Side-chain preferences of a minibinder against a Mop domain

The starting design is a 64-residue minibinder that lays its N-terminal strands and two helices against a Mop domain-containing protein from an unclassified Hydrogenophaga.

Target sequence: MVWVQLRTPGGASLTASVTRESADLLGLAPGLEVLALCKATAVTVLSAARVATAVKGDAAAQRCSLEGRVERVAKGADRDEVVLALEVGGHWVGFAPHPSTARVGSRAVATMPYAAFVVGLVG

Starting design: SARLYSLAGDGEFPSNSRDPRIRRLSRRLERLLRRYAFSDDGDEEFREAVAEYNRELREIRRES

Folding the sequences together gives this model.
């Protein structure tokens, strides 16, 4: 597995875990524009305070974080579906595990493992 | 640089091309990925779909 550092147009930094075969096939190099694709079920939404604690510990290893504010919450049986308005722009969907303090207007962070991203070429 | 794309977000699937073959590939990929956006399963299929898209796109570009 190879770790690829990516920067979004909004200035966020991400790390994606890809196979060496994929990195070679894609011709990954500085300056190449790619898609960083992530499905909603791979995204965990946590309060900013909980992420700050987790980032200092081993549990934060190999995860990315995107900060935002909760725009919408749909309550679920085991977890809540949360839409975040990201600080860097755009909207990101993820899930807040129960018990959850996510409510509209609160600050939160979308976190996902490096392996959750799949890298694609821009068509 | 990366264009960040959330499969469940409200962003448009990015494409720069006017080539109908590439647009067809992009629509096919978007349709497949939306199937997995809210699924706890299908990670392998998701990765394989993206890999196939990458191979086909690269092949088209090499012919151009």
């Amino acid at each position: 597995m190879v770790w690829v550092q990516l920067r979004t147009p909004g200035g966020a930094s991400l790390t994606a875990s890809v196979t060496r075969e994929s990195a070679d096939l894609l011709g990954l190099a500085p300056g190449l524009e790619v898609l960083a694709l992530c499905k909603a079920t791979a995204v965990t939404v946590l309060s900013a305070a909980r992420v700050a604690t987790a980032v200092k510990g081993d549990a934060a290893a190999q995860r990315c974080s995107l900060e935002g504010r909760v725009e919408r919450v749909a309550k679920g049986a085991d977890r809540d579906e949360v839409v975040l308005a990201l600080e860097v722009g755009g909207h990101w969907v993820g899930f807040a595990p129960h018990p959850s303090t996510a409510r509209v207007g609160s600050r939160a962070v979308a976190t996902m493992p490096y392996a959750a991203f799949v890298v694609g070429l821009v068509g | 640089s990366a264009r960040l794309y959330s499969l469940a977000g409200d962003g448009e699937f990015p494409s720069n091309s006017r080539d109908p073959r590439i647009r067809r590939l992009s629509r096919r990929l978007e349709r497949l990925l939306r199937r997995y956006a809210f699924s706890d399963d299908g990670d392998e299929e998701f990765r394989e779909a993206v890999a196939e898209y990458n191979r086909e796109l690269r092949e088209i570009r090499r012919e151009s």

The binder's N-terminal segment pairs with the target strand running from Val34 to Cys38. The loop between the helices rests its Phe38 on target Val93 and Phe95, with nearby aspartates meeting target Lys39 and Arg79. The second helix covers target Leu37, Val118 and the C-terminal tail. Every structure and outcome here is predicted, and none rests on a binding measurement. Edits always refer to the binder, and each variant is built from, and compared with, the working design, the highest-ranked sequence up to that point.

1. Leu7Ala and Ala8Asp, in the second strand, leave the ranking about the same, so the starting design stays. The alanine loses the leucine's packing on target Cys38 and Lys39 and its backbone bond to Cys38, while the aspartate only grazes target Val93. A new salt bridge from binder Asp10 to target Arg72 may compensate, although it comes with an approach to the like-charged Glu71.

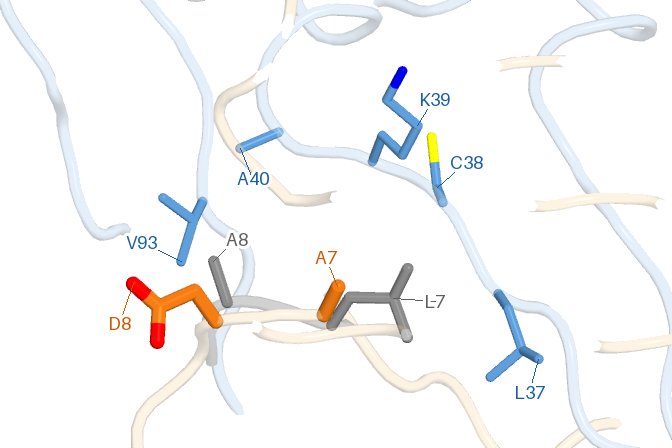
Leu7Ala and Ala8Asp beside target Cys38, Lys39 and Val93, with old side chains in gray, new ones in orange and target residues in blue. Each close-up shows one of several predicted models, with close polar atoms joined by dashes; the discussion ignores those that don't recur across predictions.

2. The calculation is essentially indifferent to Arg3Ala with Leu7Phe, and neither is kept. Position 3, in the first strand, gives up its salt bridge to target Glu33 and its backbone bonds to Val34 and Ala36. The phenylalanine lies against target Leu37 instead of Cys38 and Lys39. The salt bridge therefore appears dispensable.

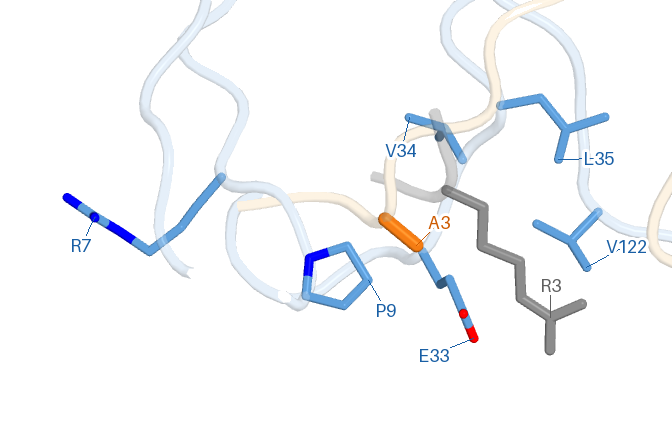
Arg3Ala near target Glu33, Val34 and Leu35.

3. A variant carrying Ser1Trp, Leu7Val and Ala8Gln ranks worse and is set aside. The terminal tryptophan keeps the backbone bond to target Val34 and adds packing on Arg7, and the glutamine still contacts target Val93. The valine loses most of the leucine's hold on target Cys38 and Lys39, but alanine did so without penalty, so the contacts leave the decline unexplained.

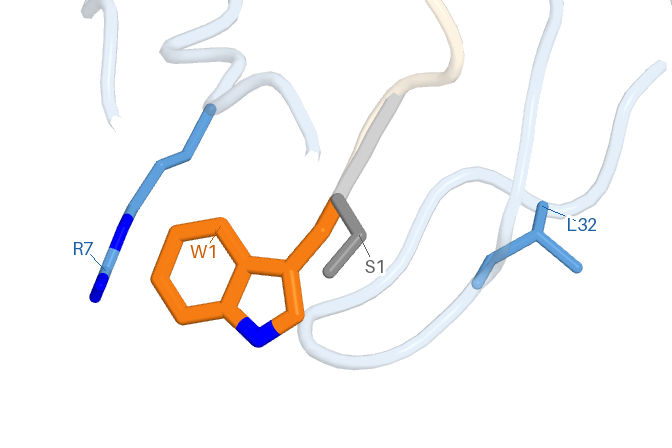
Ser1Trp with target Arg7 and Leu32.

4. Leu4Phe, Phe13Arg, Phe46Tyr and Arg47Gln together rank about level with the working design, which is retained. The phenylalanine at position 4 stays against target Thr8 and Trp92, trading Leu14 for Ala36, so this largely nonpolar pocket seems to accept a ring. Binder Arg13 leaves target Leu35. In the second helix, the tyrosine exchanges target Leu37 for Lys39 while keeping Val118, and the glutamine loses the arginine's bond to the target Ala115 backbone.

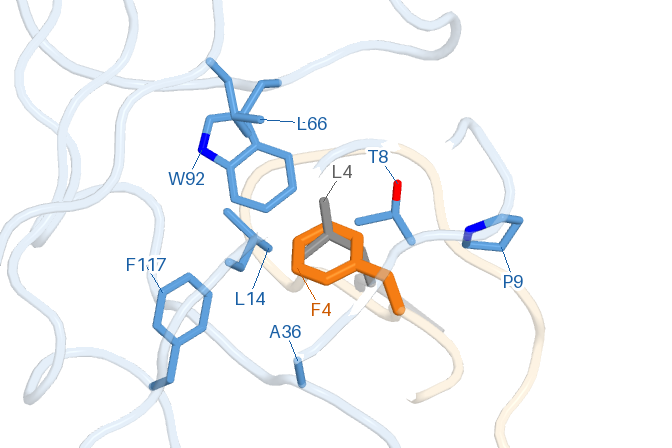
Leu4Phe among target Thr8, Leu14, Ala36 and Trp92.

5. With Ser1Tyr and Tyr5Val, the variant is expected to be a weaker binder and is dropped. The new tyrosine lies on target Gln5, without the serine's backbone bond to Val34. Binder Tyr5 had bonded to the backbone of target Ala36 and Cys38 and packed on Leu37, whereas the valine makes only glancing contacts. Loosened strand pairing is a plausible cause, and either edit could contribute.

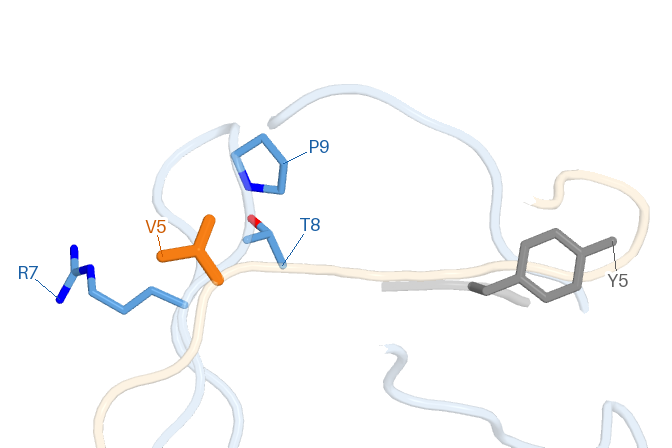
Tyr5Val near target Arg7, Thr8 and Pro9, with the old binder laid onto the new pose.

6. Leu4Ile with Gly9Ser is favored by the calculation and becomes the working design. The isoleucine preserves the leucine's contacts with target Thr8, Leu14 and Trp92 and adds Ala36. Its β-branched side chain is well suited to a strand and may fit the pocket more closely. The loop serine only brushes target His91, Trp92 and Val93, though its share of the gain cannot be separated.

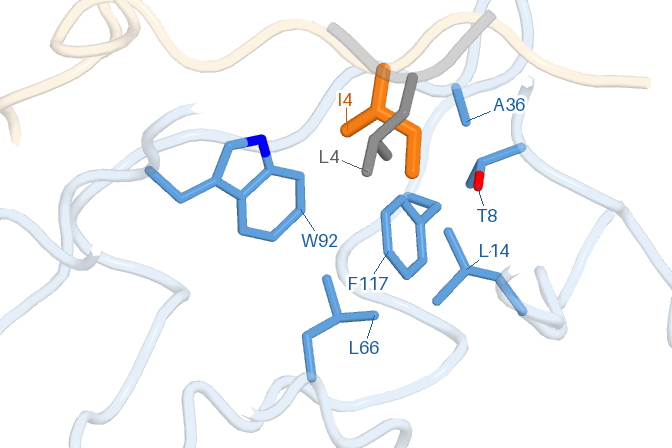
Leu4Ile among target Thr8, Leu14, Ala36 and Trp92.

7. The combination of Ala8Lys, Leu33Asn, Asp40Asn and Asn54His ranks far worse and is discarded. The binder adopts a different pose. Its Asn54, in the second helix, had hydrogen bonded to the backbone of target Val119 and Leu121, but the histidine merely rests on target Leu25. Neutralizing position 40 removes the salt bridge to target Arg79, the lysine leaves target Val93, and position 33 becomes polar against target Leu37. Any of these could destabilize the original pose.

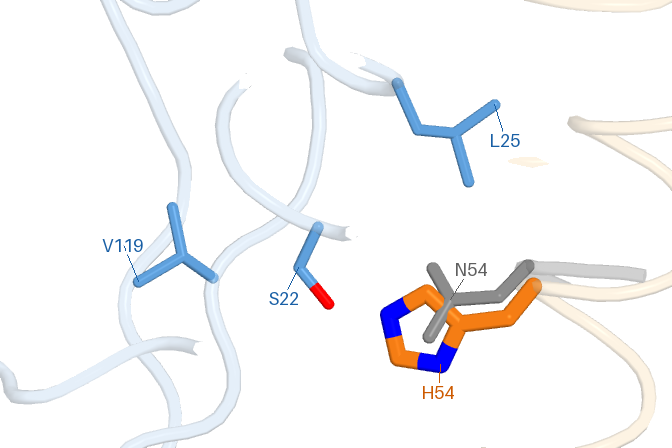
Asn54His near target Ser22, Leu25 and Val119, with the old binder laid onto the new pose.

8. Ser15Val and Leu25Ala yield a variant that ranks better, and both are carried forward. The loop valine packs on the target's terminal Gly123, which the serine had only skimmed. Nearby, binder Ser17 gains a backbone bond to Gly123 and Asn16 a hydrogen bond to target Glu33, suggesting a better-seated loop. Binder position 25, in the first helix, has no lasting target contact before or after, so any effect there is probably indirect.

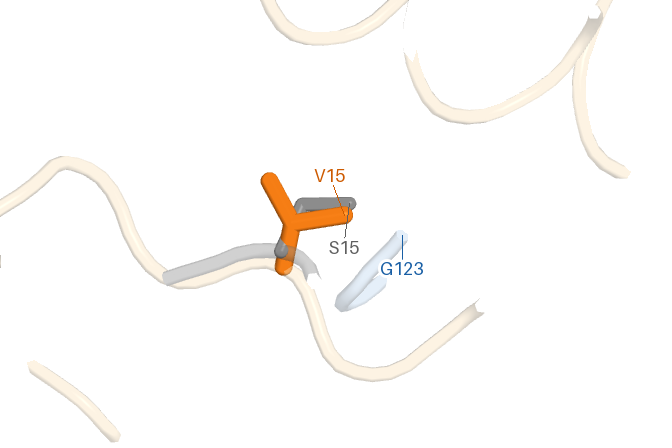
Ser15Val beside target Gly123.

9. Ser6Pro with Ala37Val makes little difference to the ranking and is not adopted. The proline packs on target Trp92 as the serine did, although neighboring binder Tyr5 loses its backbone bond to target Cys38. At the end of the first helix, the valine keeps the backbone bond to target Ala40 but loses that to Thr41.

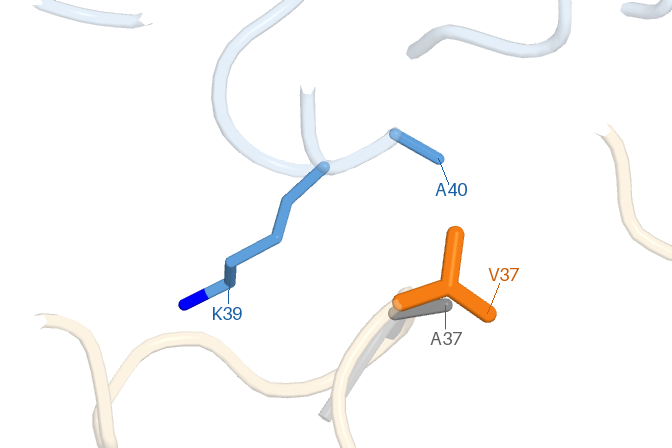
Ala37Val beside target Lys39 and Ala40.

10. Arg3Glu, Ser6Tyr and Asp10Asn give what is expected to be a stronger binder, which replaces the working design. Position 3 leaves target Glu33 to pack on Arg7 and Gly31, and its backbone now pairs with Leu32 and Val34 instead of Val34 and Ala36. The tyrosine leaves target Trp92 and takes up a backbone bond to Ala36, while the asparagine remains peripheral. Binder Ser1 and Ala2 gain backbone bonds to target Gly31 and Gln5. The segment appears to have slid into a new register, which may explain the gain better than any single side chain.

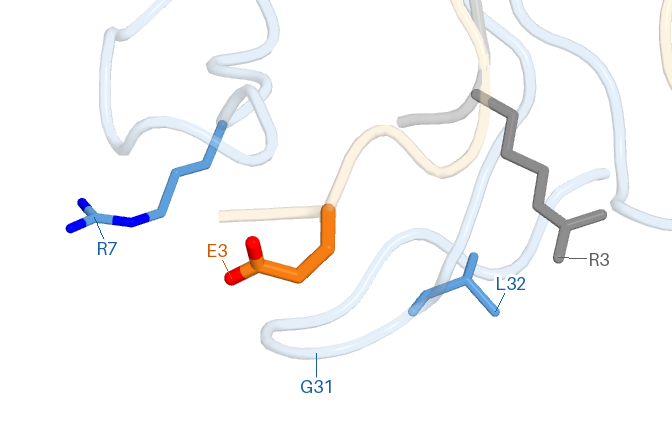
Arg3Glu near target Arg7, Gly31 and Leu32, with the old binder laid onto the new pose.

11. The calculation favors Ala8Ser, Phe13Val, Asn16Thr and Glu59Arg as a group, and all are kept. The serine retains the alanine's backbone bonds to target Ala36 and Cys38. The valine largely withdraws from target Leu35, and binder Pro14 packs there instead. The threonine hydrogen bonds to target Gly123, where the asparagine had no lasting contact, while position 59 stays off the interface. A firmer hold on the target's C-terminus is one possible explanation.

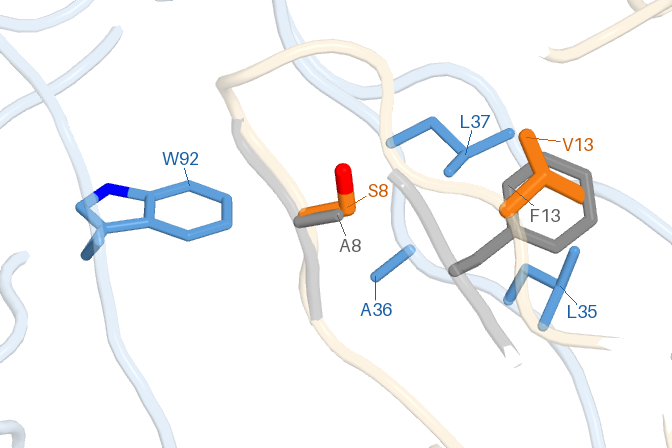
Ala8Ser and Phe13Val near target Leu35, Ala36, Leu37 and Trp92.

12. Leu7Ala, Arg47Met, Asn54Phe and Arg55His are strongly disfavored by the calculation and go no further. The pose changes, and the phenylalanine lies on target Ser22 and Leu26, unable to replace the asparagine's hydrogen bonds to Val119 and Leu121. The alanine leaves target Trp92, the histidine leaves target Leu25, and the methionine finds no stable partner. As in variant 7, a displaced binder accompanies the loss of Asn54, which implicates its small amide without isolating it.

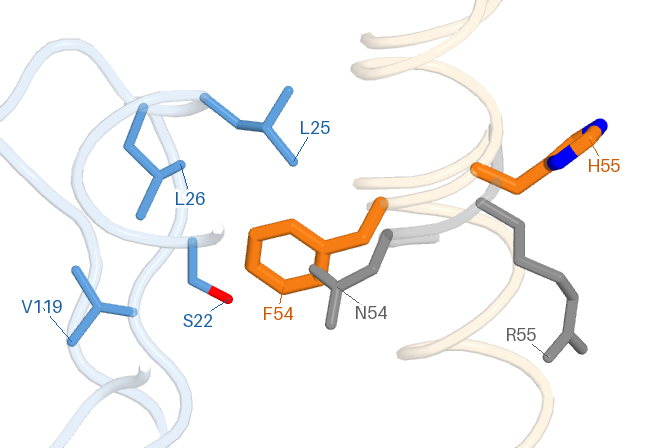
Asn54Phe and Arg55His near target Ser22, Leu25, Leu26 and Val119, with the old binder laid onto the new pose.

13. Ile4Val with Pro14Ser ranks about the same, leaving the working design in place. The shorter valine no longer packs on target Thr8 or Leu14, but keeps Leu6, Arg7, Ala36 and the backbone bond to Arg7. The serine makes less contact with target Leu35 than the proline did. Position 4 seems to tolerate a smaller nonpolar side chain.

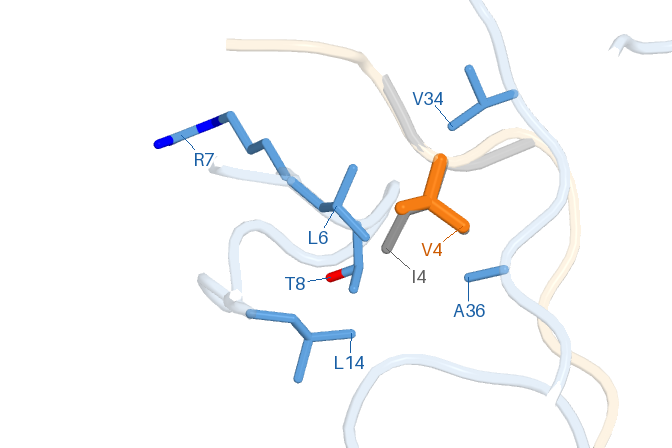
Ile4Val among target Leu6, Arg7, Thr8, Leu14 and Ala36.

14. No appreciable change in rank follows from Glu3Gln and Arg55Pro, and neither is retained. The glutamine loses packing on target Arg7 and Gly31 but preserves the backbone bonds to Leu32 and Val34, suggesting that pairing matters more here than negative charge. The proline, despite its usual cost in a helix, still packs on target Leu25.

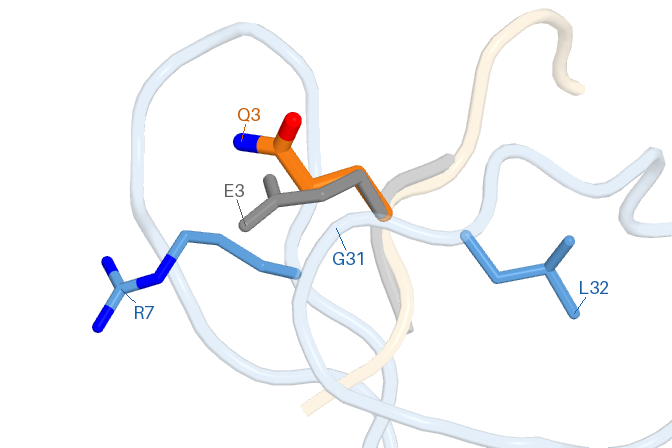
Glu3Gln with target Arg7, Gly31 and Leu32.

15. Ile4Glu and Ile22Ala produce what is expected to be a much weaker binder, and the pair is rejected. The glutamate abandons the isoleucine's pocket, pairs with the backbone of target Leu32 and Val34, and sits near the like-charged Glu33. Binder Ser1 and Ala2 lose their backbone bonds to the target. The cost of burying a charge probably drives this rearrangement. The alanine still packs on target Gly123, although it could weaken the binder's own fold.

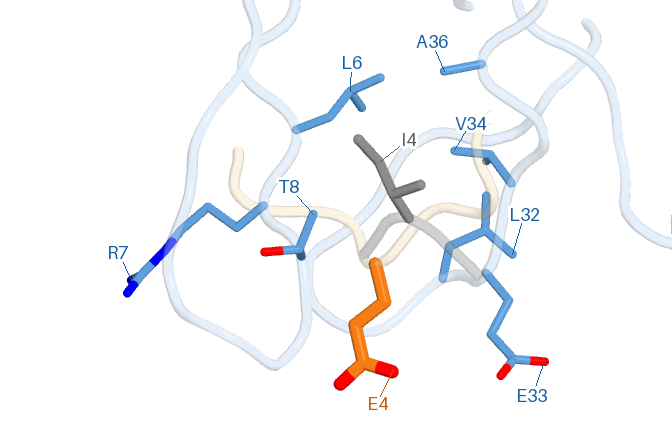
Ile4Glu near target Arg7, Leu32, Glu33 and Val34.

16. The variant with Ala2Phe, Glu3Lys and Val50Glu ranks far worse and is abandoned. It cannot be placed reliably on the target, so its contacts are unknown. Binder Ala2 had sat against target Val34, where a ring may not fit, and the lysine would bring positive charge toward target Arg7. Binder Val50 had covered target Leu37 and Val118, a nonpolar surface ill suited to glutamate. These explanations remain conjectural.

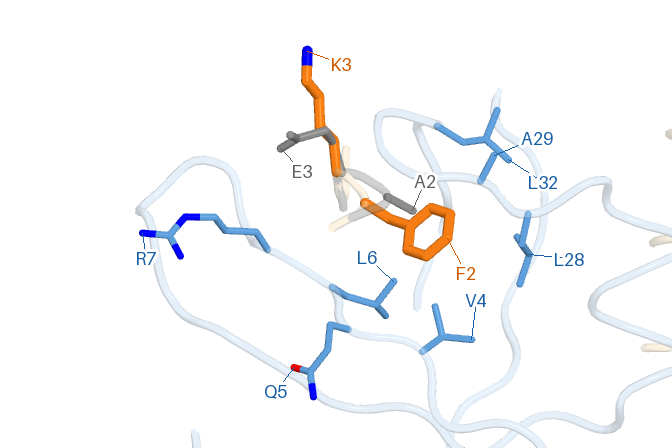
Ala2Phe and Glu3Lys near target Gln5, Leu6, Arg7 and Leu32.

17. Tyr6Trp with Phe46His is neither favored nor disfavored, and the working design stands. The tryptophan keeps the backbone bond to target Ala36 and adds packing on Leu35. The histidine retains target Cys38 and Lys39 but loses Leu37 and Val118, the latter now contacted by binder Arg47. Together with the earlier tyrosine, this suggests that position 46 accepts rings of differing polarity.

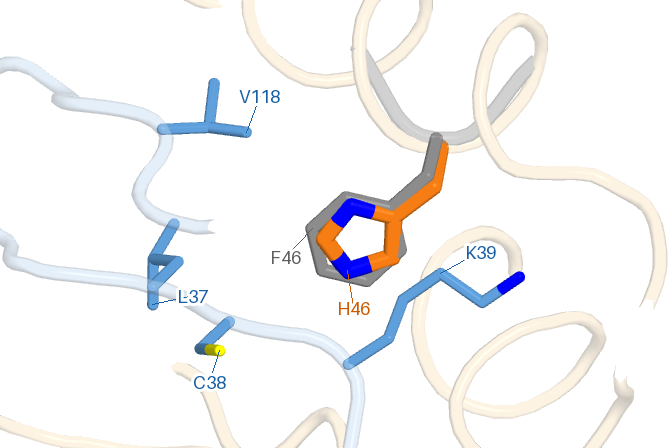
Phe46His beside target Leu37, Cys38, Lys39 and Val118.

18. Asp40Tyr and Asp43Trp leave the rank essentially unchanged and are not taken up. The salt bridges to target Arg79 and Lys39 both disappear. In their place, the tyrosine packs on target Thr41 and Arg79 and hydrogen bonds to the latter, while the tryptophan spreads over target Lys39, Ala115, Ala116 and Val118. Aromatic packing appears to substitute for charge pairing here.

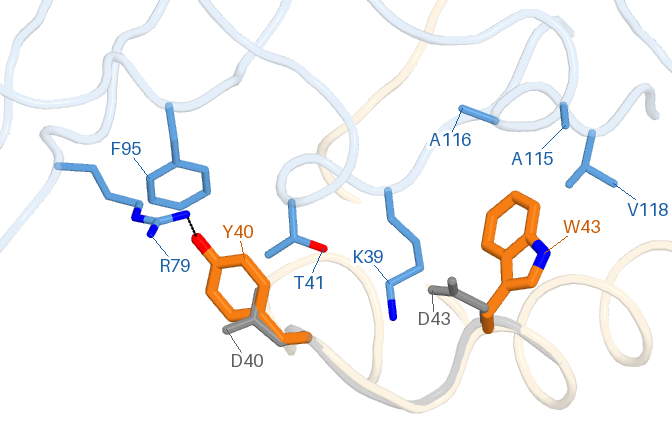
Asp40Tyr and Asp43Trp near target Lys39, Thr41, Arg79 and Val118.

19. Ala37Pro with Leu57Ile is heavily disfavored by the calculation and is not kept. The proline retains the backbone bond to target Thr41 but loses the one to Ala40, which the tolerated valine had preserved. Proline lacks an amide hydrogen and constrains the backbone, so it may distort this helix end. The isoleucine packs on target Leu121 as the leucine did, making it the less likely cause.

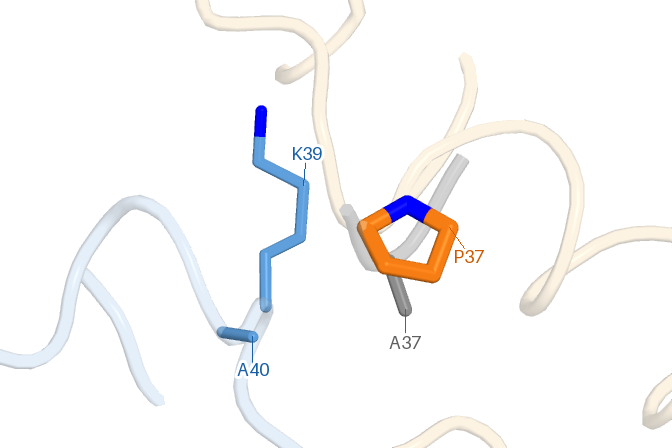
Ala37Pro beside target Lys39 and Ala40.

The best design overall is variant 11, which accumulates the edits of variants 6, 8, 10 and 11. It ranks far better than the starting design, and its interface is predicted with confidence.

Final design: SAEIYYLSSNGEVPVTSRDPRIRRASRRLERLLRRYAFSDDGDEEFREAVAEYNRELRRIRRES

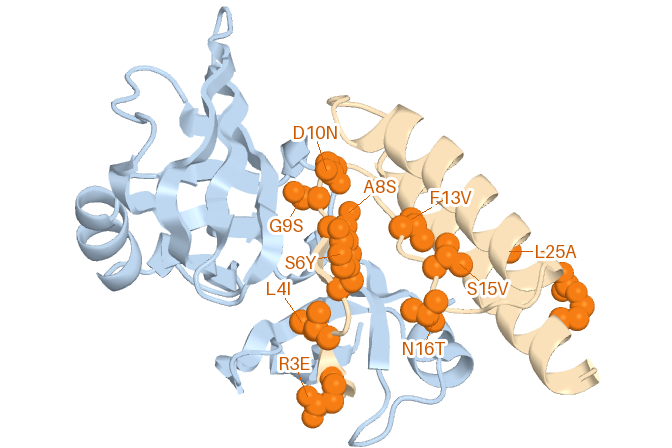
The final complex, with the target in pale blue, the binder in pale orange and side chains that differ from the start as orange spheres.

The predictions favor a binder whose N-terminal residues pair with the target backbone at Gln5 and Arg7 and from Gly31 to Cys38. Within this segment, binder position 4 prefers a nonpolar side chain, such as isoleucine, against target Leu6, Leu14 and Ala36. The second helix appears to need a small amide at position 54 for the backbone of target Val119 and Leu121, and probably a nonpolar residue at position 50 over target Leu37 and Val118. The favored designs also hold target Gly123 with the loop around binder Thr16, and target Ala40 with the backbone of binder Ala37. Binder Phe38 remains on target Val93 and Phe95, but was never varied.

There is latitude at binder position 46, which accepts several rings, and at positions 40 and 43, where aspartates and aromatics rank alike. The predictions argue against glutamate at positions 4 or 50, rings at position 54, proline at position 37 and bulky aromatics at positions 1 or 2. Because each of these arrived with other edits, the individual cautions remain inferences.